The target is a CoA binding domain protein from Archaea.

Target sequence: MNIAIIGASIDRERMSNKAVRAYLSKGYTVFPVNPNYEKVEGLKTYKALSDIKEKIDIISVYVNPDIGIKIANEIISKKPVKVYLNPGSERDDIVKKLENNHINVLQTCSIRAIGIDPDKM

Starting minibinder: QRPLTAAERRLYERFQRAYGPDLDLSFKVYDGLQQGRVSEEFPRKVRERLERNGLDDEALVDELAELARAQ

The two are predicted to dock like this:
């Protein structure tokens, strides 16, 4: 399964970095997205979601809602099976826009969703 | 993952509006509430994280502490 992590950080204390490591540990192919970095955890990092040519099954969002609303159309174009809006990234207009375009939106921690305690990453 | 109670959600939403993903603070509050980690230590740890970053929000920390005691 292919997952894009939007707002992936190089800081291993941040949840968005822990998410990269957690999904790798479960055998996912991980696509970090952050315009500020070339690599996260040794993985090629993409400046934008639209730069990923591969099919993306899951999108996990860690960016500020002001950024999240601006990339919502890119998320929709990728046609993921589901989108996680992690705590802090959710906002009603983003949820409504994605759901109106038939995206399954989960407002919860994407790390716990695969059975991992974030405090142990 | 269990949904937050109405009281927990109202408090979480105040943190989320104030801080968004900053410092992972909204995450720590959400996760602590959902996991039932509402001991006396939890509000103190939230306060310490705010203070370490030059922030102060005693009203929200006090509400978190009151919710913790009610459980």
């Amino acid at each position: 399964m292919n997952i894009a992590i939007i707002g992936a950080s190089i800081d291993r204390e941040r949840m968005s970095n822990k998410a990269v490591r957690a999904y790798l540990s479960k055998g996912y192919t991980v696509f970090p997205v952050n315009p500020n970095y070339e690599k996260v955890e040794g993985l090629k990092t993409y400046k934008a979601l639209s730069d990923i040519k591969e099919k993306i099954d899951i999108i996990s969002v860690y960016v500020n809602p002001d950024i999240g609303i601006k990339i919502a159309n890119e998320i929709i174009s990728k046609k993921p099976v589901k989108v996680y809006l992690n705590p802090g990234s959710e906002r009603d207009d983003i949820v409504k826009k994605l759901e109106n375009n038939h995206i399954n939106v989960l407002q919860t921690c994407s790390i716990r969703a695969i059975g991992i305690d974030p405090d142990k990453m | 993952q269990r949904p937050l109670t109405a009281a927990e959600r109202r408090l979480y939403e105040r943190f989320q509006r104030a801080y968004g993903p900053d410092l992972d603070l909204s995450f720590k509050v959400y996760d602590g509430l959902q996991q039932g980690r509402v001991s006396e230590e939890f509000p103190r740890k939230v306060r310490e994280r705010l203070e370490r970053n030059g922030l102060d929000d005693e009203a929200l920390v006090d509400e978190l502490a009151e919710l913790a005691r009610a459980q």

All structures and outcomes here are computed, so any change in binding is a prediction and not a measurement.

The first mutant, F27H in the binder's helix 2, is about level with the starting design by the score. The phenylalanine lies against target M15, P87, C109 and P118, and histidine keeps the first three while losing P118. A smaller, more polar ring seems able to do much the same job. The starting sequence remains the working design.

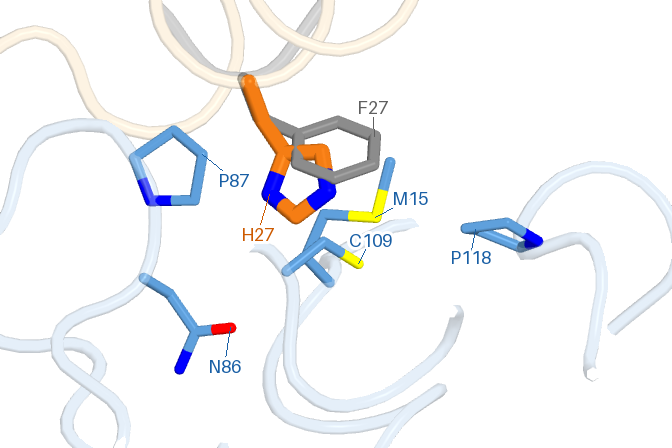
F27H near target M15, N86, P87, C109 and P118, with the old side chain in gray, the new one in orange and target residues in blue. These views use one predicted model apiece and draw its polar contacts as dashes; the text follows the consensus of the predictions, so the two can differ.

D24M/F27N underperforms by a wide margin in silico and is dropped. Binder D24, also in helix 2, forms a salt bridge with target R14 and a hydrogen bond to the backbone of M15. Methionine has no charge for that bridge, and asparagine at 27 offers no ring to the mostly nonpolar patch around target P87. The mutant cannot be placed reliably on the target, and either change could be responsible.

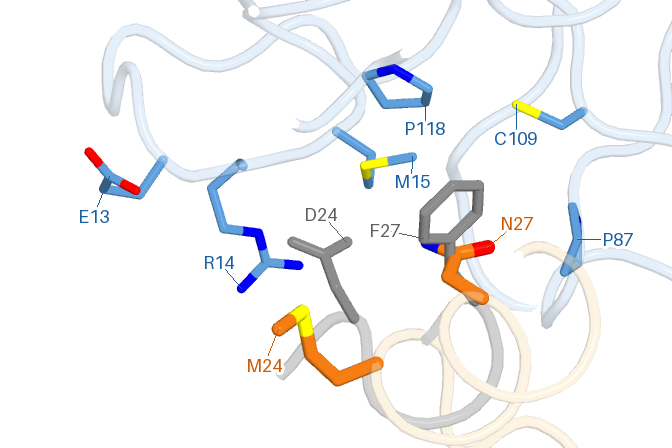
D24M/F27N with target E13, R14, M15, P87, C109 and P118.

Q16H, in helix 1, is inferior by the score and is not kept. The glutamine rests against target G88 and E90, hydrogen bonding to both the side chain and the backbone of E90. Histidine can form hydrogen bonds too, but its rigid ring may not reach the same partners. That is an inference, since the mutant's binding mode is uncertain.

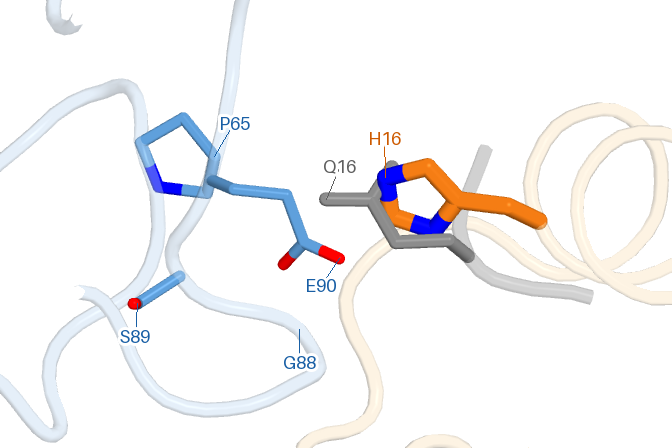
Q16H beside target P65, G88, S89 and E90.

D24L/R37N also underperforms in silico, so the working design stands. Binder R37, in a loop after helix 2, makes a salt bridge with target D119 while sitting near the like charge of target R112. Asparagine would relieve that repulsion but give up the bridge, and leucine at 24 cannot pair with target R14. Losing two charge pairs is a plausible cause, though there is no dependable model of the complex to check.

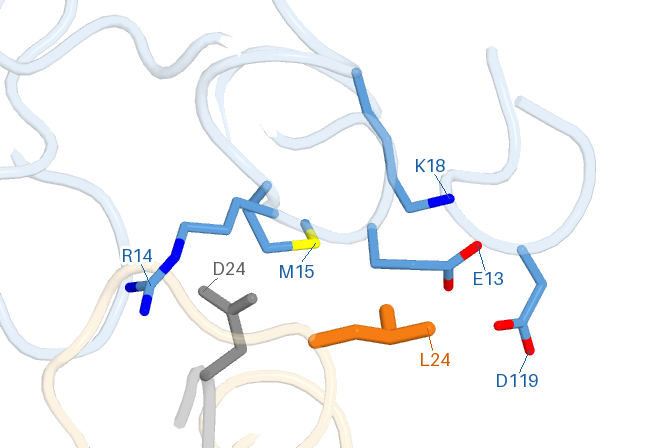
D24L with target E13, R14, M15, K18 and D119.

D24Y/S26Q is inferior to the working design by the score and is set aside. Binder S26, in helix 2, only grazes target P87 and G88, so it has little contact to lose. Tyrosine at 24 puts a bulky neutral ring where a short acid met target R14. With the predicted placement unresolved, the lost charge is the natural suspect, but the glutamine may contribute.

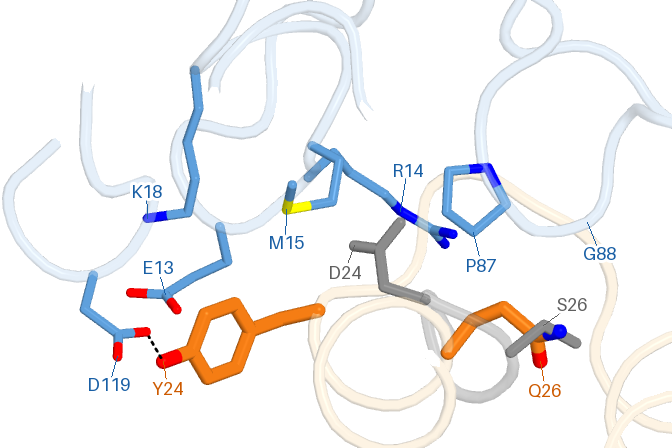
D24Y/S26Q among target E13, R14, M15, K18, P87, G88 and D119.

S26I outperforms the starting sequence in silico and becomes the working design. Where serine hardly reached the target, isoleucine settles against target G88. Glycine has no side chain and leaves the loop backbone exposed, so a compact hydrophobic group can plausibly fill the space above it. The gain comes even though binder Y12 loses its contact with target P87.

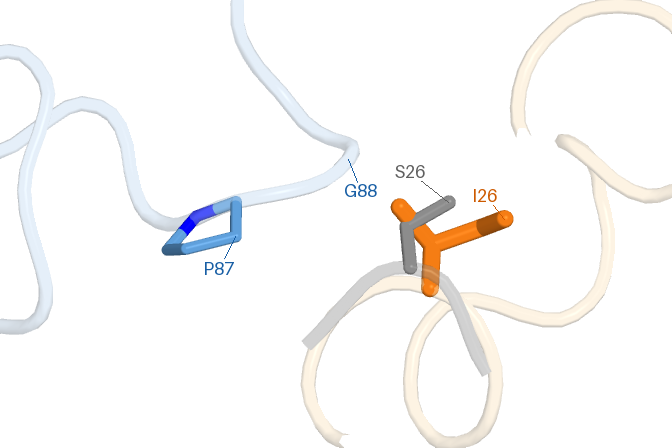
S26I next to target P87 and G88.

P21N/K28L is superior by the score, and both changes are carried forward. In the working design, neither binder position 21, in a loop, nor 28, in helix 2, touches the target consistently, and the same holds for the mutant. Binder D31 is no longer close to the like charge of target D119, which might help. The contacts do not otherwise explain the gain, and neither change can be credited alone.

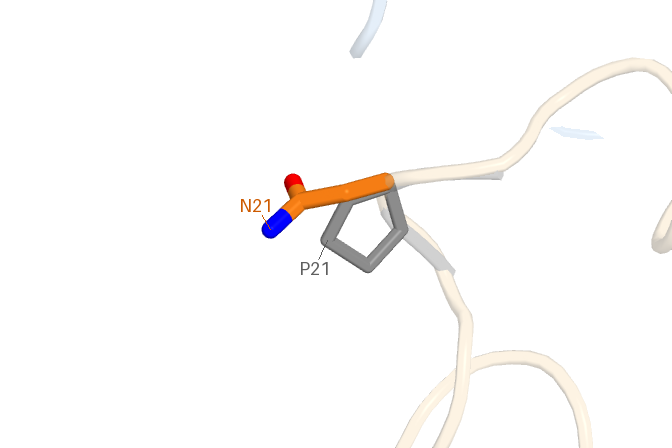
P21N, with no target residue near enough to be drawn.

D31G is far inferior by the score and is discarded. This helix 2 aspartate lies against target R112 and forms a salt bridge with it. Glycine removes the side chain altogether and also tends to destabilize helices. Either effect could explain why the prediction no longer settles on a bound arrangement.

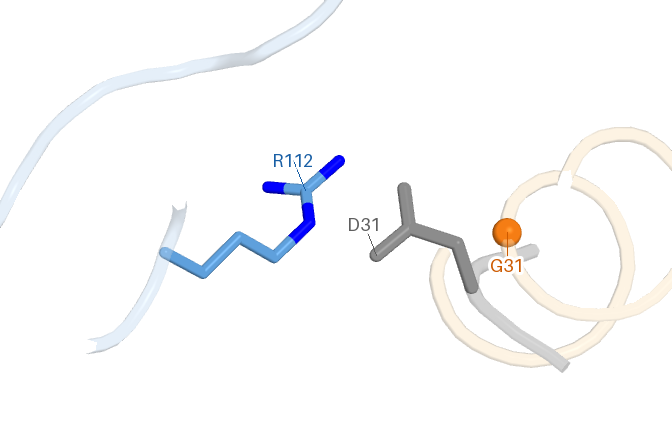
D31G and target R112.

L23D underperforms heavily in silico, leaving the working design as it is. The leucine, early in helix 2, nestles against target V63, N64 and G88. Aspartate brings a charge to a spot where none of those neighbors can balance it, and it is costly to strip of water. No trustworthy complex emerges, which fits a need for hydrophobic contact here.

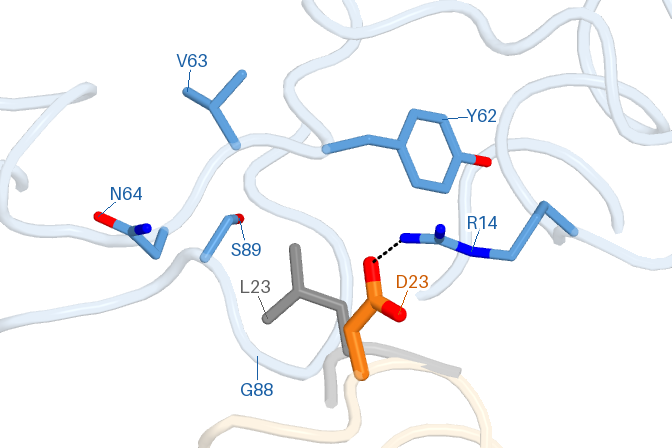
L23D surrounded by target R14, Y62, V63, N64, G88 and S89.

D24T/I26R is much inferior by the score and is not adopted. Threonine cannot replace binder D24 in the salt bridge to target R14, and arginine puts a long, charged chain where isoleucine covered target G88. Target E90 is nearby as a possible partner, but the model is too uncertain to show any pairing. The two changes' shares of the loss cannot be separated.

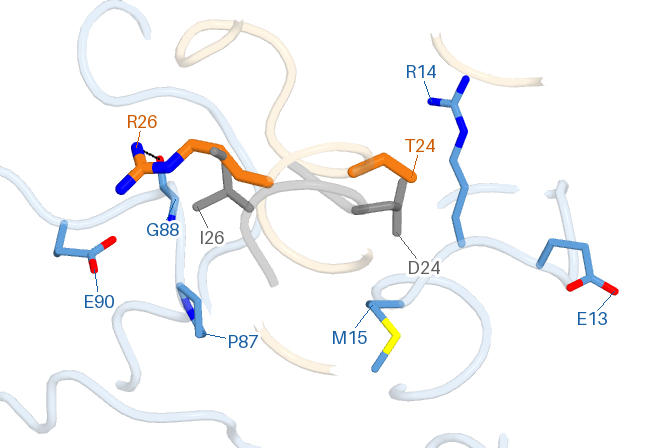
D24T/I26R with target E13, R14, M15, P87, G88 and E90.

D24N on its own underperforms in silico, so the aspartate stays. Asparagine is nearly the same size and still touches target R14, but both the salt bridge and the hydrogen bond to the M15 backbone disappear. Binder L23 also loses contact with target N64. This is cleaner evidence than the paired changes at 24, and it suggests that the carboxylate matters, beyond simply filling the space.

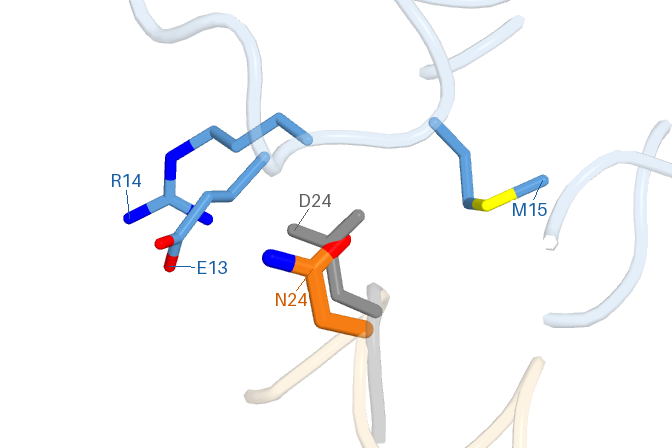
D24N beside target E13, R14 and M15.

With Y30I, the design is far inferior by the score, and the change is dropped. The helix 2 tyrosine leans on target P87, and aromatic faces often stack well on proline rings. Isoleucine is hydrophobic but shorter and branched, so it probably cannot supply the same flat surface. Its own contacts are unknown because the predicted docking is unreliable.

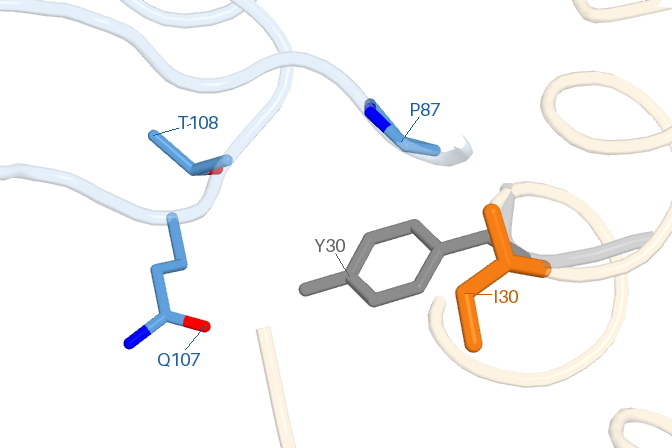
Y30I near target P87, Q107 and T108.

I26Y/Q35D underperforms sharply in silico and is not kept either. Binder Q35, at the far end of helix 2, touches target R112 and hydrogen bonds to it. Aspartate looks complementary to arginine, but it is shorter and would add a charge one turn from binder D31. Tyrosine, meanwhile, may be too large for the space over target G88. The mutant has no well-defined position on the target, so both explanations are tentative.

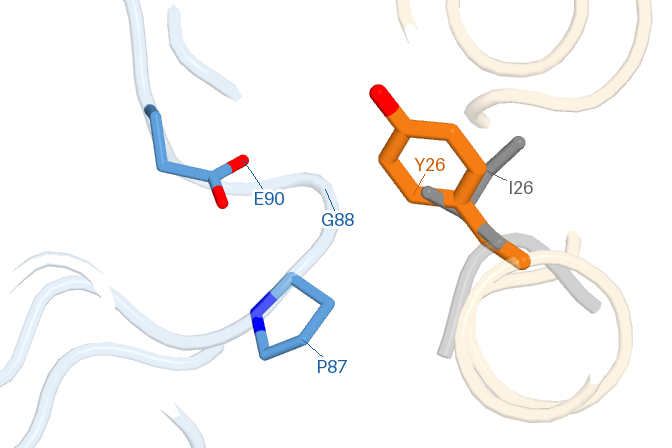
I26Y with target P87, G88 and E90.

F27H, now made on the design carrying P21N/S26I/K28L, is superior by the score and joins the working design. Histidine again keeps target M15, P87 and C109 and gives up P118, but this time it also reaches N86. A partly polar ring may suit a site that combines nonpolar residues with an asparagine. The same change made no real difference in the starting sequence, so its value appears to depend on the binder around it, including perhaps the altered neighbors at 26 and 28.

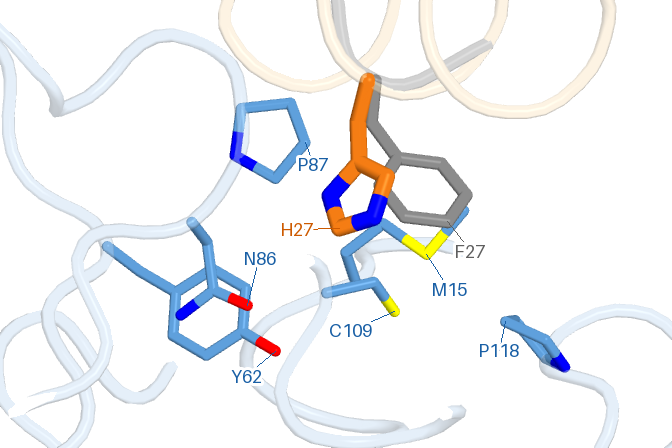
F27H among target M15, Y62, N86, P87, C109 and P118.

R37K outperforms the working design in silico and is retained. Like arginine, lysine forms a salt bridge with target D119 and remains close to the positive charge of target R112. Elsewhere, binder Q1 loses its contact with R112. The smaller charged group may fit more easily between these target residues, but the contacts give no clear reason for the improvement.

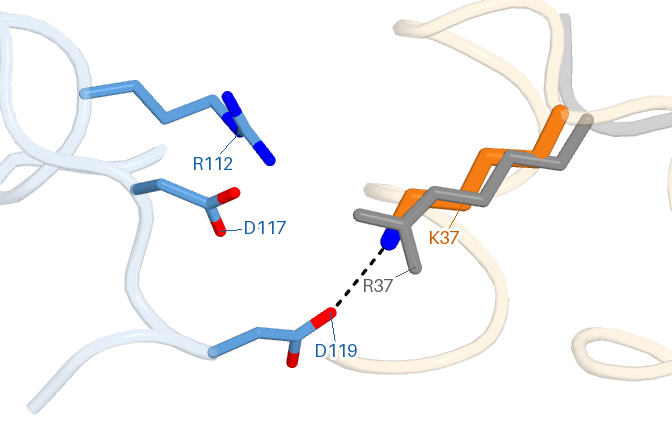
R37K with target R112, D117 and D119.

L11V/L67V is superior by the score, and both changes enter the working design. Binder positions 11, in helix 1, and 67, in helix 4, make no persistent contact with the target as either leucine or valine. The interface therefore does not account for the result. An effect on the binder's own packing is possible, and it could come from either change or both.

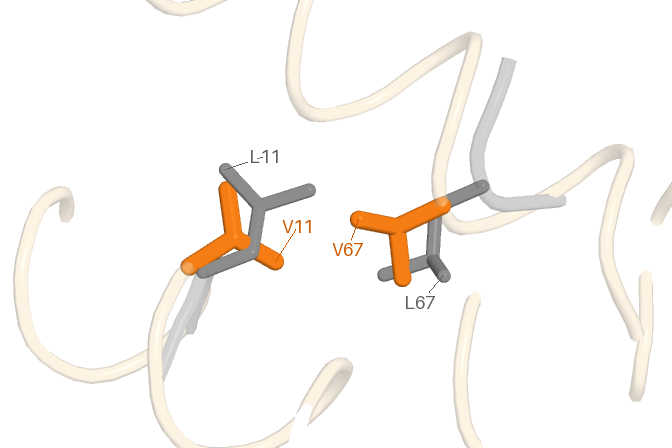
L11V/L67V, with no target residue within drawing range.

The best design overall carries L11V/P21N/S26I/F27H/K28L/R37K/L67V. It is far superior to the starting design by the score, and its interface is predicted with confidence.

Final sequence: QRPLTAAERRVYERFQRAYGNDLDLIHLVYDGLQQGKVSEEFPRKVRERLERNGLDDEALVDELAEVARAQ

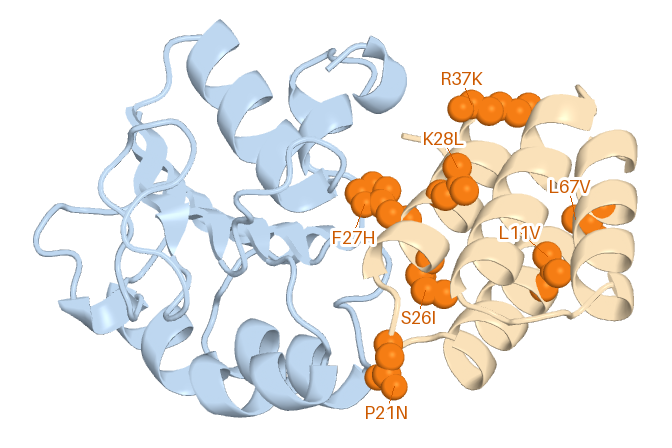
The whole final complex, with the target in pale blue, the binder in pale orange and the side chains that differ from the start as orange spheres.

For this target, the predictions favor a helix that covers the loop around target P87 and G88, with charge pairs alongside. On the binder, that means a hydrophobic L23 against target Y62, V63, N64 and G88, a compact hydrophobic I26 over G88, and an aromatic Y30 on P87. Position 27 does well with a ring against target M15, P87 and C109, and histidine is preferred in the later design, where it also meets N86.

The favored charge pairs are binder D24 with target R14, D31 with target R112, and K37 with target D119. Hydrogen bonds complete the modelled interface: binder Q16 and Y12 reach target E90, Y12 also reaches the G88 backbone, Q35 meets R112, and Q1 meets T108 and the C109 backbone. Of these, only Q16 is tested alone, and glutamine is favored over histidine.

The predictions argue against removing the acid at binder position 24 or 31, putting one at 23, or trading the ring at 30 for isoleucine. Glutamine, arginine and tyrosine at 26, asparagine at 27 or 37, and aspartate at 35 appear only in underperforming double mutants, so the case against each is weaker. The paired changes away from the interface, at 21 and 28 and at 11 and 67, improve the prediction in this binder but offer no rule about the target's surface.